Reshaping a minibinder for an ABM domain-containing protein

The binder covers a patch of its target where a helical stretch runs beside a beta strand, with hydrophobic side chains between them and charged ones around the rim. The target is an ABM domain-containing protein from Acinetobacter nectaris, and the 81-residue binder meets it mainly through its third helix. Nothing here was measured in a laboratory: structures and binding effects alike are computational predictions.

Target sequence: MINIIATIAFDQSEIQRAQEKLQRMLLPSRAEKGNIQYLLYQDQTEKGCFVFYEIWENLNAFEQHKESSHFCQLIEYVNEHAKHVDIKQLSSLDV

Starting binder: SIEEEVRALQARVEAASTAEDVLEAFEALSKLKVKMAGYGSRFVDDQLEMNVSLKRKARDLIAASGGGEDAERLRAALRRN

Here is the predicted structure of the unmutated complex.
């Protein structure tokens, strides 16, 4: 399993539009083959900060996600509007 | 390896602090993108992360400088990236 934490931050003036753009990822991504989980969170204090939590069956599924039209459209928006992006691939330490 | 080149560029982007550092990093990223295209989407998130970081650094340097040739070069880089 591939676990992804993607943190994307925006200026305060862009929060509403950013939220709408990020929310559009949810249903198409959950419909992809190999998607196990696709969740979006907003920081309760830093309202411009958003977090995706994703679980993909394998690396190929995640790489196909990054080729999707909805991912490519989001990347264009993020490149133009985000002030910070951090994407981590994580291993579980759960026992 | 391509992974080593990506990691080296990530470190270079993180360390970038001057206008010249940022401009050179934009150019290095542009050249590495050609190689990364041979690997499909594998490095798309790394590209995005580095590009957004360089754009933030460029804007901060422009704001701090008050103008000049370096600021104009940074603005041109922002328009291209």
């Amino acid at each position: 399993m591939i676990n992804i934490i993607a943190t994307i931050a925006f200026d305060q003036s862009e929060i509403q539009r950013a939220q709408e753009k990020l929310q559009r990822m949810l249903l198409p991504s959950r419909a992809e083959k190999g998607n196990i989980q696709y969740l979006l969170y907003q920081d309760q204090t830093e309202k411009g900060c958003f977090v995706f939590y994703e679980i993909w069956e394998n690396l190929n599924a995640f790489e196909q996600h990054k080729e999707s039209s909805h991912f490519c459209q989001l990347i264009e928006y993020v490149n133009e509007h985000a002030k910070h992006v951090d994407i981590k691939q994580l291993s579980s330490l759960d026992v | 390896s391509i992974e080593e080149e990506v990691r080296a560029l990530q470190a270079r982007v993180e360390a970038a602090s001057t206008a010249e550092d940022v401009l050179e990093a934009f150019e290095a990223l542009s050249k590495l993108k050609v190689k990364m295209a041979g690997y499909g989407s594998r490095f798309v998130d790394d590209q995005l992360e580095m590009n957004v970081s360089l754009k933030r650094k460029a804007r901060d340097l422009i704001a701090a400088s008050g103008g000049g040739e370096d600021a104009e070069r940074l603005r041109a880089a922002l328009r291209r990236n």

Each mutant is built on and compared with the incumbent, the best design so far. Mutations are always in the binder, and all fall in its third helix.

What happens when the starting design takes Arg42Lys and Leu48Met together?

Result: The mutant is predicted to bind much more weakly and has no reliable pose. Originally, Arg42 hydrogen-bonds through its backbone to target Lys66, while Leu48 nestles against target Ile75, Val78, Asn79 and Val85. Longer, more flexible methionine may fit poorly there, but the two effects cannot be separated.

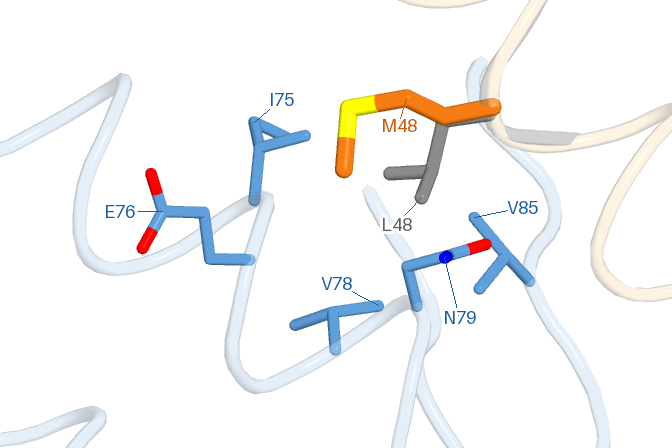
Leu48Met overlaid on the earlier pose near target Ile75, Val78, Asn79 and Val85, with the old side chain gray, the new one orange and target residues blue. Each close-up shows one of several predicted models, with close polar atoms joined by dashes; some don't hold up in repeat predictions, and the text doesn't count them.

How does the charge reversal Arg56Asp fare?

Result: It is predicted to be strongly deleterious, leaving the binder's placement uncertain. Arg56 only grazes target Lys83, so its contacts do not explain the loss.

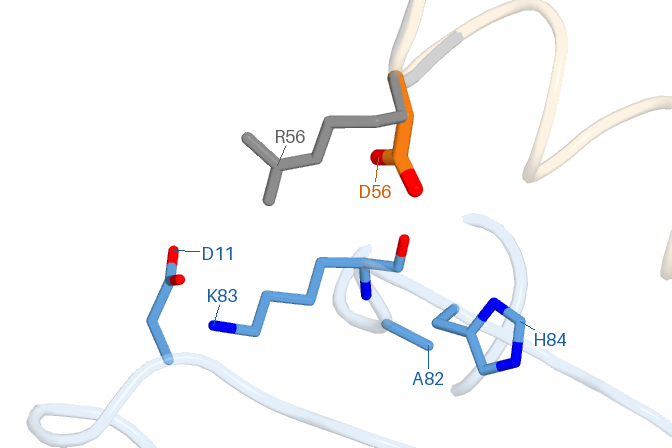
Arg56Asp overlaid on the earlier pose near target Ala82, Lys83 and His84.

What about reversing a charge the other way, with Glu49Lys?

Result: This mutant is predicted to bind much more tightly and becomes the incumbent. Glu49 lies against target Val85 and hydrogen-bonds to the backbone of Ile87, but holds its negative charge close to Asp86. Lysine gives up that hydrogen bond and forms a salt bridge with Asp86, probably turning repulsion into attraction.

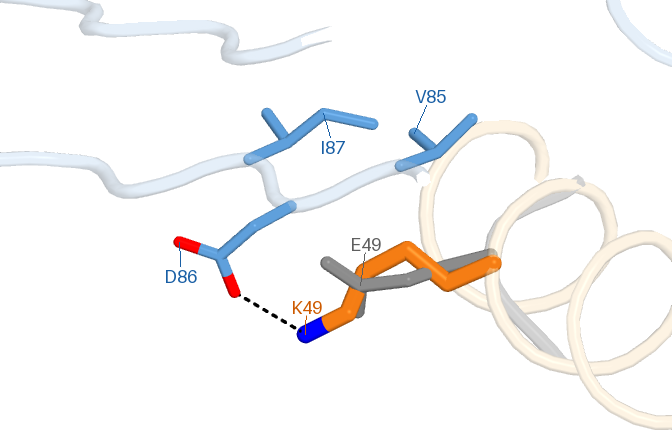
Glu49Lys beside target Val85, Asp86 and Ile87.

With Lys49 in place, what does Arg56Asp do?

Result: Much weaker binding is again predicted, without a dependable pose. Arg56 now rests against target Lys83. Aspartate might seem a natural partner for lysine, but that pairing is evidently not enough here.

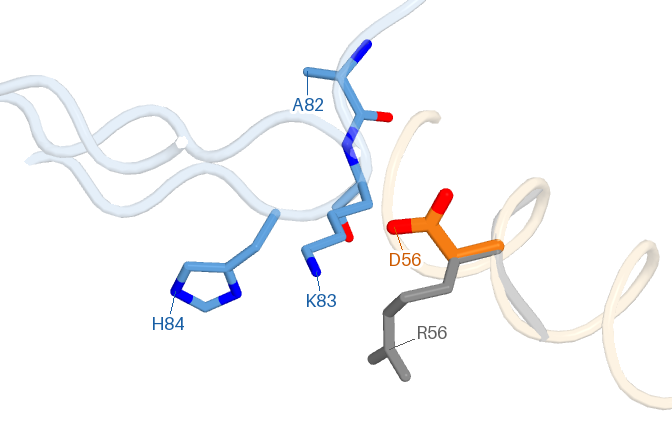
Arg56Asp overlaid on the earlier pose beside target Lys83.

What follows from Val52Asp?

Result: The mutation is predicted to be highly deleterious, and no convincing complex emerges. Val52 sits snugly against target Ala82, Lys83, His84 and Val85. A carboxylate there would probably shed water without finding adequate polar partners.

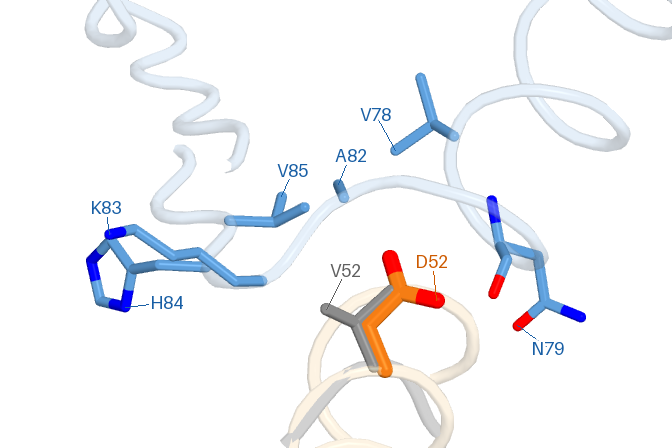
Val52Asp overlaid on the earlier pose near target Ala82, Lys83, His84 and Val85.

Suppose Asp45Phe and Arg56Asp are made together?

Result: The pair is predicted to be beneficial, and both mutations are carried forward. Asp45 forms a salt bridge with target Lys66 and touches Ile87, whereas phenylalanine packs against Phe62, Lys66, Phe71 and Ile87. Asp56 stays in contact with target Lys83, and binder Ser41 loses its hydrogen bond to the backbone of target Glu63. Since Arg56Asp alone is unfavorable on the same incumbent, the gain probably comes from the ring covering hydrophobic surface.

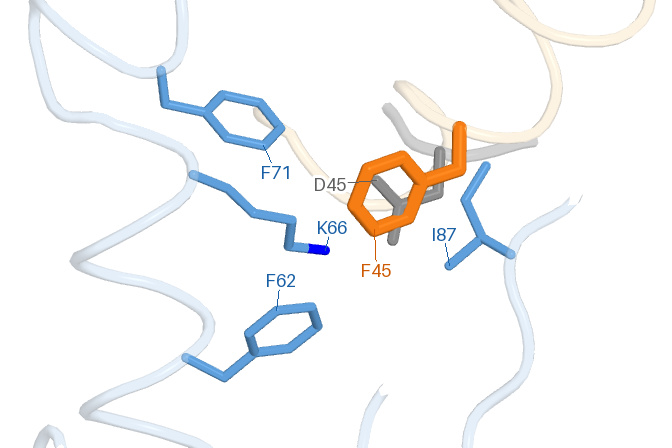
Asp45Phe among target Phe62, Lys66, Phe71 and Ile87.

What is the effect of Ser41Leu?

Result: The mutant is predicted to bind far more weakly. Serine's hydroxyl hydrogen-bonds to target Glu63. Leucine keeps a backbone hydrogen bond to target Lys66 and leans on Lys66 and Glu67, but cannot replace the hydroxyl. This charged rim seems to prefer a small polar residue.

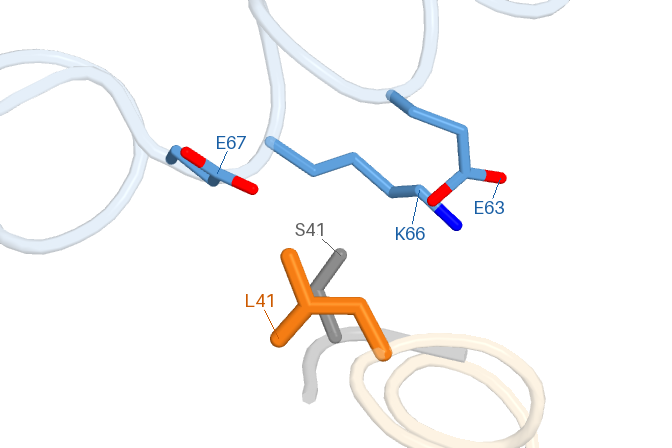
Ser41Leu near target Glu63, Lys66 and Glu67.

How do Leu48Val and Asn51Pro behave in combination?

Result: They are predicted to be severely deleterious, and the pose becomes unreliable. Valine shortens Leu48's reach toward target Ile75, Val78 and Val85. Proline removes the side chain that hydrogen-bonds to target Asn79 and tends to disrupt helices. This mutant alone cannot apportion the loss.

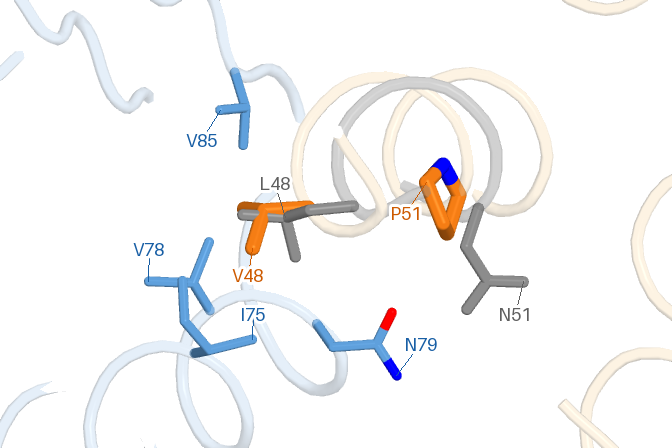
Leu48Val, from the mutant also carrying Asn51Pro, overlaid on the earlier pose near target Ile75, Val78, Asn79 and Val85.

What comes of exchanging aromatic rings with Phe45Trp?

Result: Tighter binding is predicted, making this the new incumbent. Tryptophan keeps target Phe71 and Ile87 but trades Phe62 and Lys66 for Ala6, Ile8 and Val85 on the strands. The larger ring appears to reach deeper into the hydrophobic groove. Binder Ser41 also regains its hydrogen bond to the backbone of target Glu63.

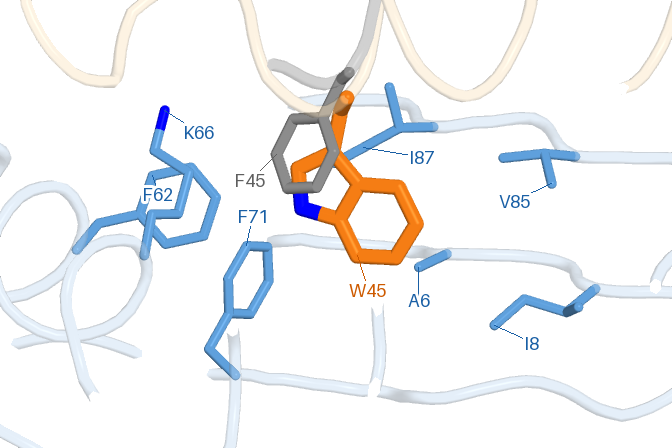
Phe45Trp amid target Ala6, Ile8, Phe62, Lys66, Phe71, Val85 and Ile87.

Where does Leu48Ser lead?

Result: This mutant is predicted to bind more weakly. Serine still touches target Ile75 and hydrogen-bonds to Asn79, but loses Val78 and Val85. Neither that bond nor a new contact between binder Trp45 and target Ile75 seems to repay the lost nonpolar packing.

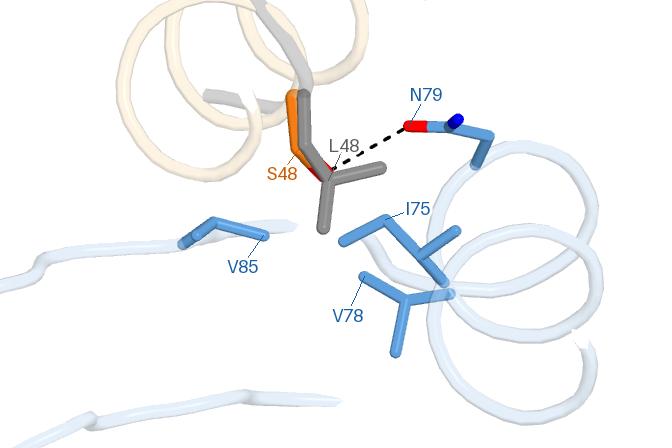
Leu48Ser near target Ile75, Val78, Asn79 and Val85.

And Leu48Phe, at the same position?

Result: It is predicted to be strongly deleterious, with no trustworthy placement of the binder. Phenylalanine is hydrophobic like leucine, but its rigid ring may be too bulky for the space among target Ile75, Val78, Asn79 and Val85.

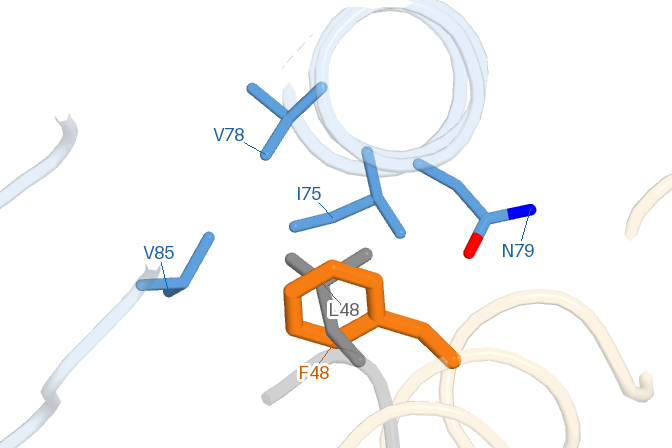
Leu48Phe overlaid on the earlier pose near target Ile75, Val78, Asn79 and Val85.

How does the design respond to Trp45Pro?

Result: It is predicted to bind much more weakly. Proline touches only target Lys66 and Ile87, abandoning Ala6, Ile8, Phe71 and Val85. It probably leaves the groove unfilled and may also strain the binder's helix.

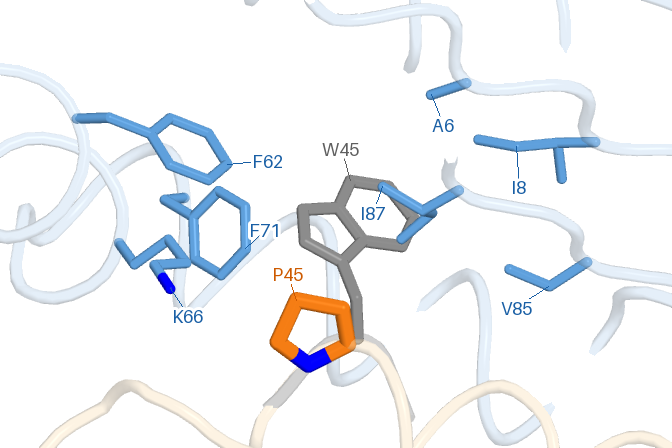
Trp45Pro with target Ala6, Ile8, Lys66, Phe71, Val85 and Ile87.

What does Lys49Tyr change?

Result: The mutation is predicted to be deleterious. Tyrosine preserves the packing against target Val85 but forfeits the salt bridge with Asp86, and binder Trp45 slips away from target Ile8. Together with Glu49Lys, this suggests that positive charge is what counts here.

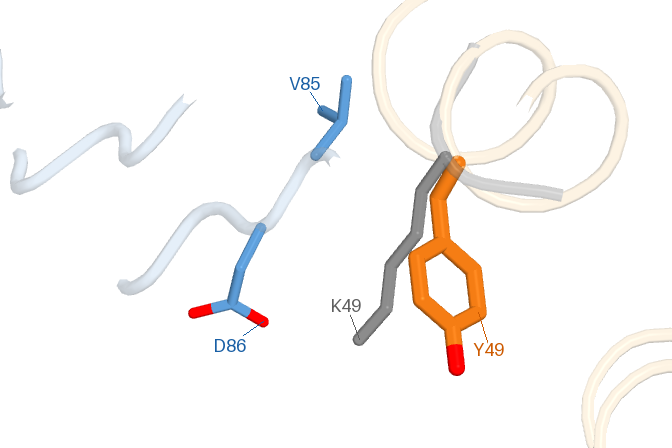
Lys49Tyr beside target Val85 and Asp86.

What if Arg42Glu is paired with Lys55Leu?

Result: The mutant is predicted to bind far more weakly and lacks a credible pose. Arg42 merely brushes target Glu63 and Lys66, while Lys55 makes a salt bridge with target Glu80 and a hydrogen bond to the backbone of Asn79. Leucine's side chain can make neither, and Glu42 might repel target Glu63, so either mutation could be responsible.

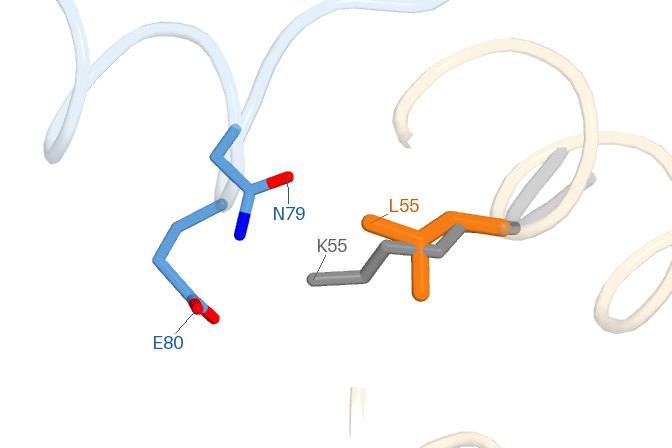
Lys55Leu overlaid on the earlier pose near target Asn79 and Glu80.

How does Leu48Val fare alongside Asp56Thr?

Result: The pair is predicted to be roughly neutral, so the incumbent stays. Valine retains only target Ile75, while threonine swaps packing against target Lys83 for a hydrogen bond to its backbone. Binder Trp45 gains contact with target Ile75, and binder Lys49 packs against target Asp86. Gains and losses may cancel. Valine's acceptability here casts suspicion on the proline in the earlier Leu48Val and Asn51Pro mutant.

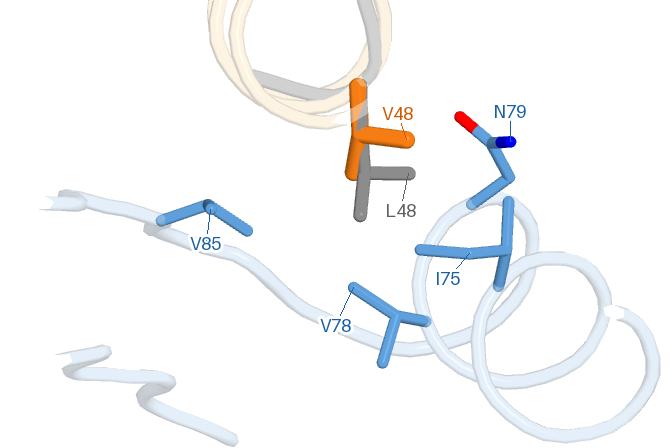
Leu48Val near target Ile75, Val78, Asn79 and Val85.

What happens with Val52Met?

Result: Much weaker binding is predicted. Methionine keeps target Val78, Ala82, His84 and Val85 but loses Lys83. Farther along the helix, binder Trp45 picks up target Ile75, and binder Ser41 exchanges its hydrogen bonds to target Glu63 and Lys66 for different ones to Lys66 and Glu67. The longer side chain may be nudging the whole helix out of position.

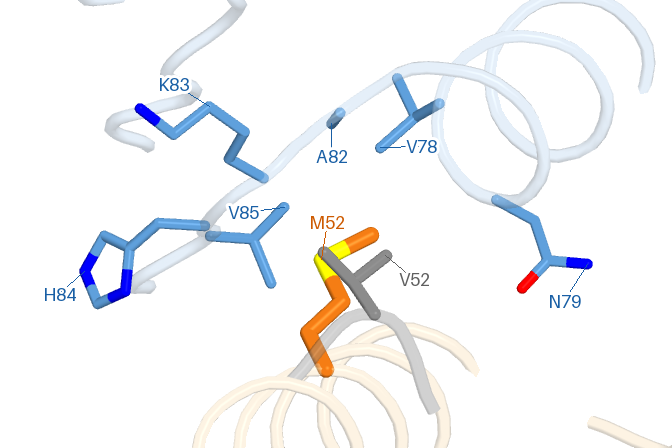
Val52Met against target Val78, Ala82, Lys83, His84 and Val85.

The best design overall is the incumbent established by Phe45Trp. It differs from the start by Asp45Trp, Glu49Lys and Arg56Asp, has a confidently modelled interface, and is predicted to bind much more tightly.

Final binder: SIEEEVRALQARVEAASTAEDVLEAFEALSKLKVKMAGYGSRFVWDQLKMNVSLKDKARDLIAASGGGEDAERLRAALRRN

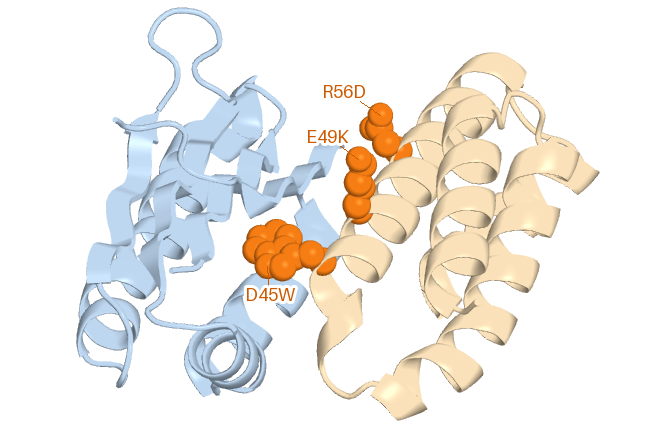
The whole final complex, with the target pale blue, the binder pale orange and side chains that differ from the start as orange spheres.

For this target, the predictions favor a helix with a hydrophobic center and well-matched polar edges. Binder position 45 does best with a large aromatic, especially tryptophan, reaching target Ala6, Ile8, Phe71, Val85 and Ile87. Position 48 suits a medium aliphatic such as leucine, and position 52 a compact valine. Around them, the predictions favor lysine at 49 facing target Asp86 and serine at 41 facing target Glu63. Binder Asn51 and Lys55, which engage target Asn79 and Glu80, seem worth keeping, though neither is tested alone, and Asp56 shows no benefit of its own.

The predictions argue against proline within this helix, negative charge at 49 or 52, a ring or a small polar residue at 48, a longer side chain at 52, and leucine in place of the serine at 41.